# Nanobody substitutions against the UPF0102 protein ENK29_02220

The site on ENK29_02220, a UPF0102 protein from Gammaproteobacteria, posed a problem of mixed chemistry. An arginine-rich helix end lay beside strands and loops, presenting charged side chains, nonpolar patches and backbone polar groups to one nanobody surface. All structures and binding outcomes below were computed, and none was measured experimentally.

Target sequence: MERAVPSPSQAAGRKAEDLACDHLRARGLTCLARNFRCRQGEIDLVMKEGDTIVFVEVRARRGTRFGSAEESIDWRKQRKIVATARHFLHIRRLYSCAARFDVITLSGNEDRTRIRWIRDAFTAG

Starting nanobody: QVQLVESGGGLVQPGGSLRLSCAASGFTFSEYVMNWYRQVPGQGLEWVTSITLGDTKNYADSVKGRFTVSRDNPKSTVSLQMNSLKPEDTGVYYCMAVDRNSDDDPHWGQGTQVTVSS

Structure prediction before any mutation:
Amino acid sequence: MERAVPSPSQAAGRKAEDLACDHLRARGLTCLARNFRCRQGEIDLVMKEGDTIVFVEVRARRGTRFGSAEESIDWRKQRKIVATARHFLHIRRLYSCAARFDVITLSGNEDRTRIRWIRDAFTAG
Amino acid sequence: QVQLVESGGGLVQPGGSLRLSCAASGFTFSEYVMNWYRQVPGQGLEWVTSITLGDTKNYADSVKGRFTVSRDNPKSTVSLQMNSLKPEDTGVYYCMAVDRNSDDDPHWGQGTQVTVSS
């Protein structure tokens, strides 16, 4: 197994949203907006993968409780994100684009940050 | 065995140029998104640029217009042309490969030192 050369300093001094954005950009996505807000709610990152608009919620965890049910976004938060996403698509005139809702979680301790990308974490319903 | 080997680092004066190269082996190079990262003293690890399978190129704002990434799939190499170098560009530059269709950990090189100093 190849040893990971970039180490715990990868997360030092950087906001979780910056790390999440870089993670996705390194995988070929482009950033359309950061911290998009309207009266219905807010979205941490709006990205594009091919022709699909990807709305991303970024969650940072401290400690060792990985994989818990608490990593799920509750239904009320999901509804706010969906409403905000629909507003984004309207004002940017992206009426025919496919859309998807993803989650990025950052976890670990000061020595090492783990980034997990959960594609299609929830649907618009 | 997967290997990524960076080369081309060195000492250059501000305003100068360097070209980095990354030679890849042990995986199907043409199916990976290739990346350059750098470890800048005092700033941690920073994403610099990516180049996709379809040759779409993305750059960090701090290097846009000065750096150009390219790939040569037959030779399994990715290159980074760095122009108008600044002292702030000093750091260890790493090549990184990721399969965008997989959750597997990315492959990292060992890095090459770039020093921009008078």

Numbering was sequential along each chain. Each mutant was built from and compared with the parent, the best design at that point. In the starting model, the nanobody's CDR1, CDR2 and framework surrounded target residues Arg25 to Arg27, while CDR3 reached target Arg119.

## N35D

The model indicated that N35D likely diminished binding greatly. In CDR1, Asn35 had rested against target Ala26 and hydrogen-bonded to its backbone, but the mutant could not be placed reliably. Aspartate has a similar shape without the amide donor, so an enclosed charge facing a backbone carbonyl may explain the loss.

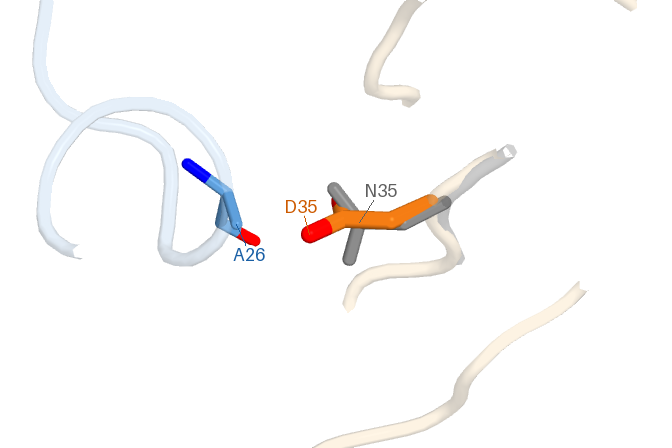
N35D overlaid on the parent's pose near target Ala26, with the old side chain gray, the new one orange and the target blue. Dashes in these pictures mark polar contacts in a single prediction; the text counts only contacts that most of the models share.

## N35F+R100Y

The predicted effect of N35F+R100Y was strongly unfavorable, and no dependable pose emerged. Phenylalanine could not reproduce the Asn35 hydrogen bond to target Ala26. Arg100 in CDR3 had bonded to target Arg119 through its own backbone, which tyrosine could in principle do too. The two effects were not separated.

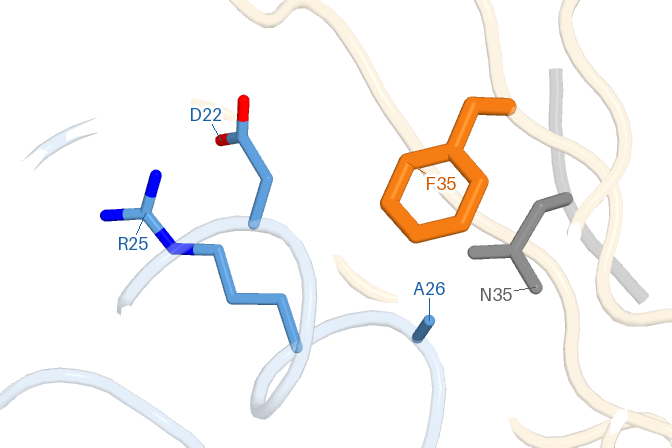
N35F with target Asp22, Arg25 and Ala26.

## H107Y

With H107Y, the parent was predicted to be roughly matched and was retained. Neither side chain at this CDR3 position made a persistent contact. The pose shifted, apparently trading similar nonpolar contacts: framework Tyr94 met target Pro8, while Leu45 and Trp108 left target Pro6.

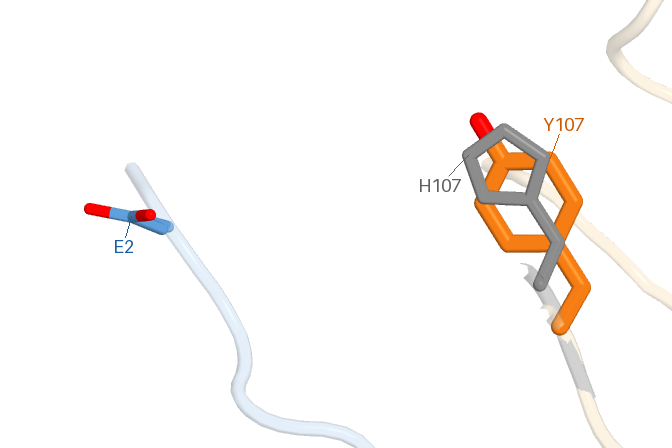
H107Y with target Glu2.

## N58F

For N58F, binding was expected to fall sharply, and the pose became uncertain. Asn58 in CDR2 had only grazed target Arg25, Gly28, Leu29 and Thr30. Such light contacts did not explain the loss, although a rigid ring might have crowded this turn.

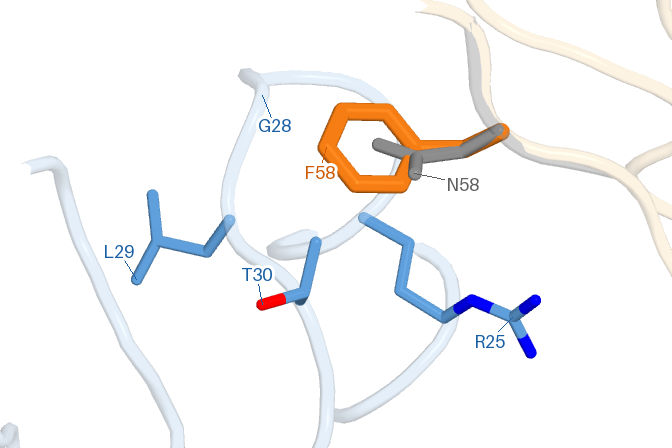
N58F overlaid on the parent's pose near target Arg25 and Gly28 to Thr30.

## T52S+N58F+Y59L

Computationally, T52S+N58F+Y59L bound far less favorably than the parent and lacked a reliable pose. Within CDR2, Thr52 had brushed target Gly28, and the Tyr59 backbone had bonded to target Arg25. Because N58F was already damaging alone, little could be inferred about its companions.

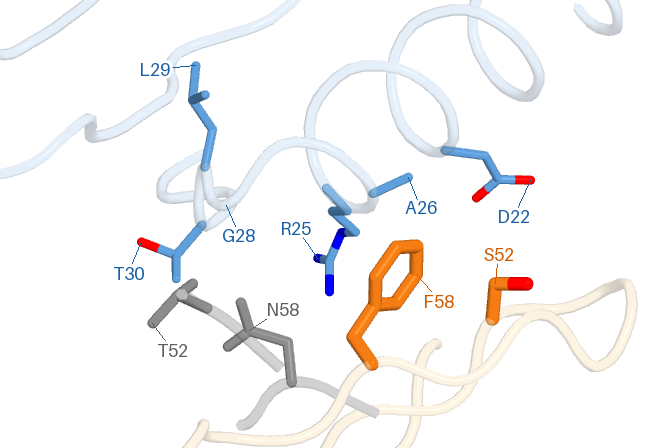
N58F and T52S with target Asp22, Arg25, Ala26 and Gly28 to Thr30.

## N35D+Y59K+R100L

According to the model, N35D+Y59K+R100L likely weakened binding severely, leaving the complex undefined. All three positions had formed hydrogen bonds, to target Ala26, Arg25 and Arg119, respectively. The loss of the Asn35 amide could have sufficed, as it had alone.

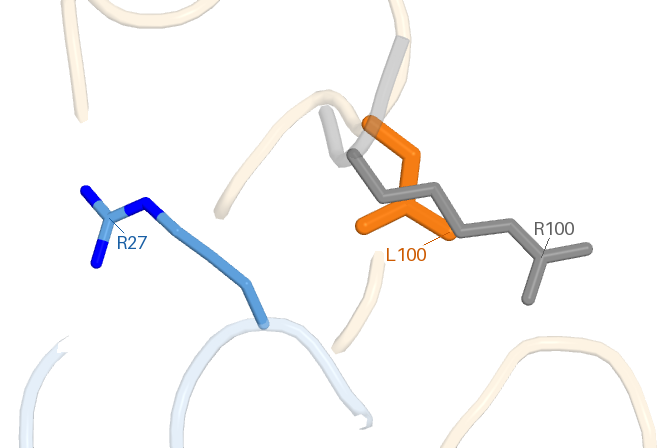
R100L overlaid on the parent's pose near target Arg27.

## S50Y+V98L

S50Y+V98L was computed to be highly unfavorable, with no trustworthy placement. Ser50 in CDR2 had bonded to the backbone of target Arg25, and Val98 in CDR3 had lain against target Arg27. Both replacements added bulk beside the helix end, so either might have obstructed it.

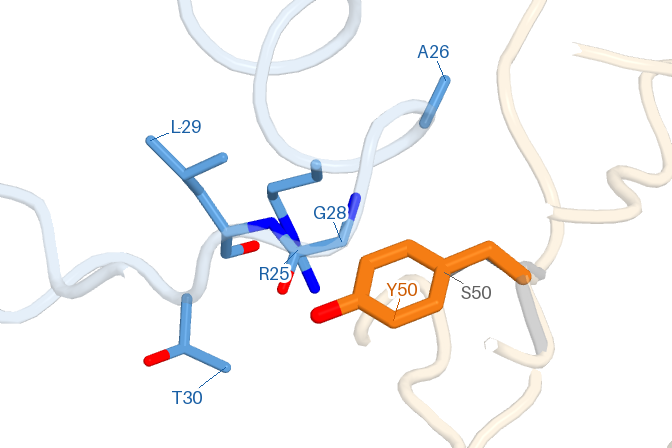
S50Y overlaid on the parent's pose near target Arg25, Ala26 and Gly28 to Thr30.

## N35W+S50Y

Against N35W+S50Y, the parent remained the better predicted binder. The mutant's pose was unresolved, and the modelled loss was clear, though less severe than the preceding one. Large rings replaced the small polar groups that had bonded to the backbone of target Ala26 and Arg25, plausibly overfilling the space.

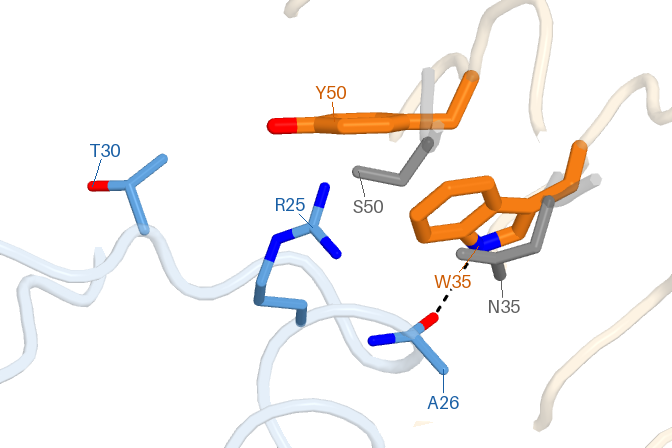
N35W and S50Y with target Arg25, Ala26 and Thr30.

## V33Q+Y59R

With V33Q+Y59R, binding was expected to decrease markedly, and the model found no convincing arrangement. Val33 in CDR1 had offered a compact nonpolar surface to target Arg27, which glutamine may have spoiled. Alternatively, Arg59 may have been repelled by target Arg25, the partner of the Tyr59 backbone.

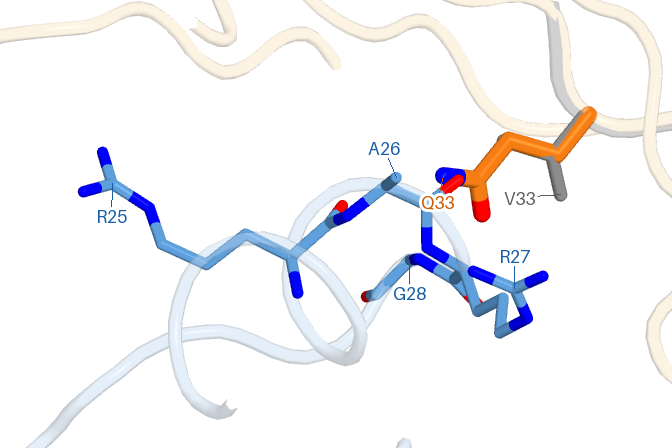
V33Q overlaid on the parent's pose near target Arg25 to Gly28.

## S50G

In the computation, S50G bound more favorably and became the parent. Glycine gave up the serine's bond to target Arg25 and made no lasting contact. Elsewhere, the backbone of framework Trp47 gained a hydrogen bond to target Asp22, while Val33 lost its packing against target Arg27 and Leu45 against target Pro6. Removing the side chain may have let the helix settle better, consistent with the poor showing of both Tyr50 mutants.

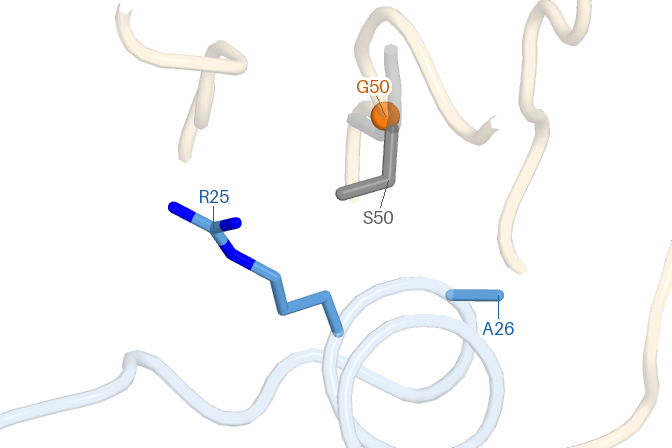
S50G with target Arg25 and Ala26.

## T52Y+R100Q+D103W

The model suggested that T52Y+R100Q+D103W likely reduced binding greatly. In a different pose, Tyr52 went beyond threonine's light touch, lying against target Gly28 and bonding to the target Arg25 backbone. In CDR3, Asp103 had merely skimmed target Arg119, whereas Trp103 contacted target Arg27 and Trp117, bonding to the former through its backbone. Gln100 lost the bond to target Arg119. The added contacts evidently did not compensate for whatever the rearrangement cost.

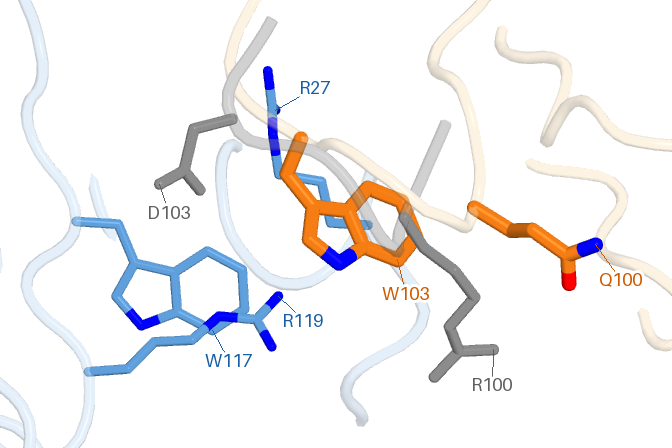
D103W and R100Q with target Arg27, Trp117 and Arg119, the parent overlaid on the new pose.

## R100K+P106E

The computed effect of R100K+P106E was favorable, and both substitutions were carried forward. Pro106 in CDR3 had scarcely reached target Arg27, but Glu106 formed a salt bridge with it. Lys100 lost the bond to target Arg119, while Asp103 gained a backbone bond to target Arg27 and contact with target Trp117. Charge pairing was a plausible cause, although P106E was never tested alone.

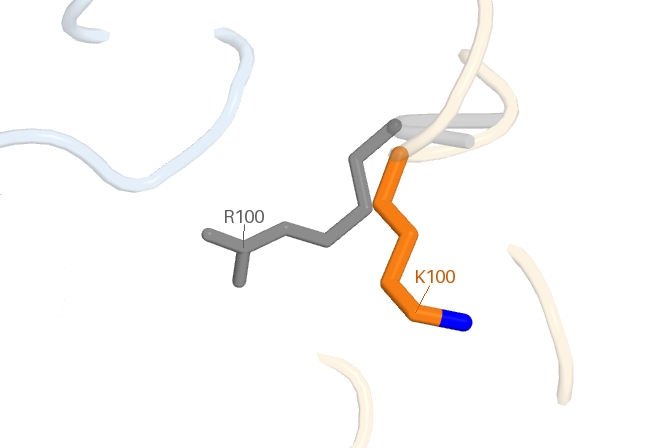
R100K, with the parent overlaid on the new pose and no target residue near enough to draw.

## V33Y+N35V+D103S

Against V33Y+N35V+D103S, the parent was predicted to be much the better binder, and the mutant had no well-defined pose. Tyrosine enlarged position 33, which had grazed target Ala26, and valine removed the Asn35 hydrogen bond. Serine shortened Asp103, whose side chain had bonded to the target Trp117 backbone. Any of these could have contributed.

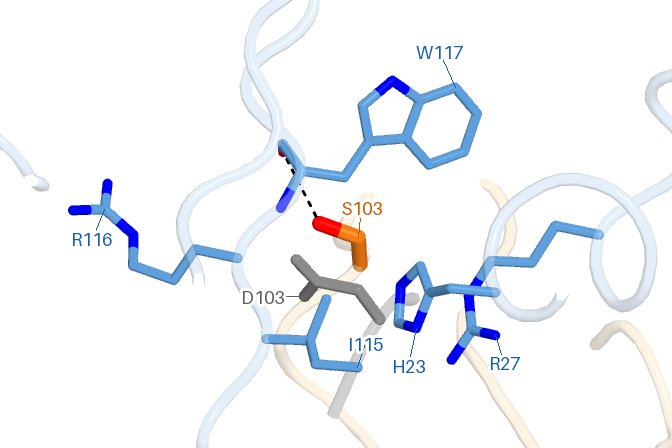
D103S with target His23, Arg27 and Ile115 to Trp117.

## E31K+K100R

With E31K+K100R, binding was expected to stay about level, so the parent was kept. Position 31 in CDR1 made no sustained contact with either charge. Arg100 regained the backbone bond to target Arg119, Asp103 met target His23, and Trp108 met target Val5. The lack of a net benefit suggested that either basic residue served at position 100.

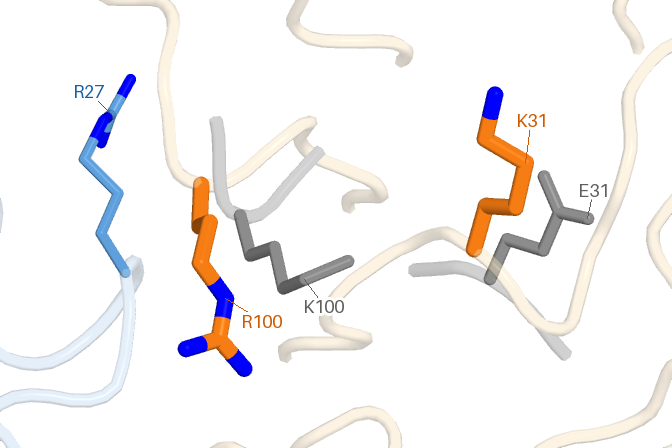
K100R and E31K with target Arg27.

## K57P+V98A+N101Y

Computationally, K57P+V98A+N101Y bound more favorably, and all three substitutions were kept. Position 57 in CDR2 remained without a stable contact, and Tyr101 in CDR3 only brushed target Arg119, where asparagine had made no steady contact. The smaller Ala98 still lay against target Arg27. Val33 now nestled against target Ala26 and Arg27, and Asn58 against target Thr30. Alanine may have allowed a closer approach, or proline may have stiffened CDR2, but neither was isolated.

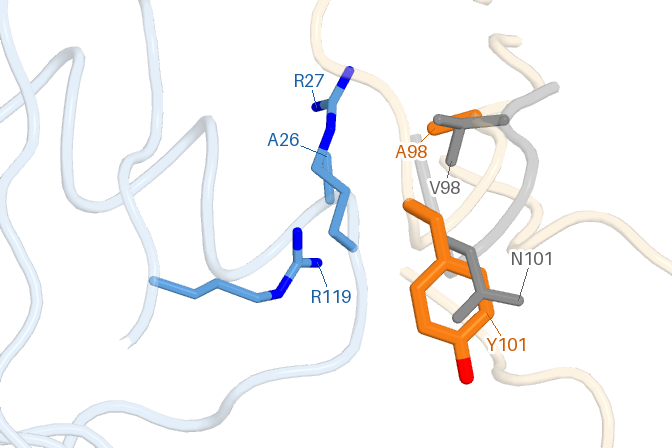
V98A and N101Y with target Ala26, Arg27 and Arg119.

## The resulting design

The best design carried S50G+K57P+V98A+R100K+N101Y+P106E. It was predicted to bind far better than the starting nanobody, with a confidently modelled interface.

Final nanobody: QVQLVESGGGLVQPGGSLRLSCAASGFTFSEYVMNWYRQVPGQGLEWVTGITLGDTPNYADSVKGRFTVSRDNPKSTVSLQMNSLKPEDTGVYYCMAADKYSDDDEHWGQGTQVTVSS

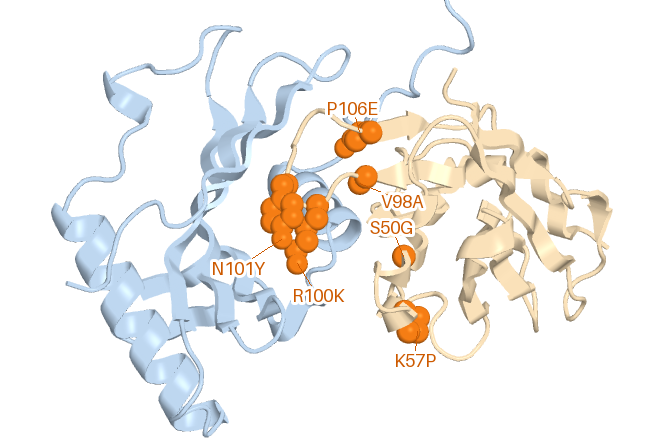
The final complex, with the target pale blue, the nanobody pale orange and the substituted side chains as orange spheres.

## What the predictions favored

The predictions favored a close fit around the target's helix end. Nanobody Asn35 supplied a neutral amide to the backbone of target Ala26, flanked by Val33, Tyr37 and Trp47. Glycine was preferred at position 50, and the compact Asn58 and Ala98 lay against target Thr30 and Arg27. Framework Leu45, Tyr94 and Trp108 provided nonpolar cover for target Pro8.

In CDR3, the favored design was polar. Glu106 paired with target Arg27, and Asp103 hydrogen-bonded to target His23 and the Trp117 backbone. Lys100, in the final model, formed a salt bridge with target Glu49 and a backbone bond to target Arg119.

Single substitutions argued against aspartate at position 35 and phenylalanine at 58. Combined mutants argued, less directly, against any other replacement tried at 35 or 59, and against added bulk at 33, 50 and 98.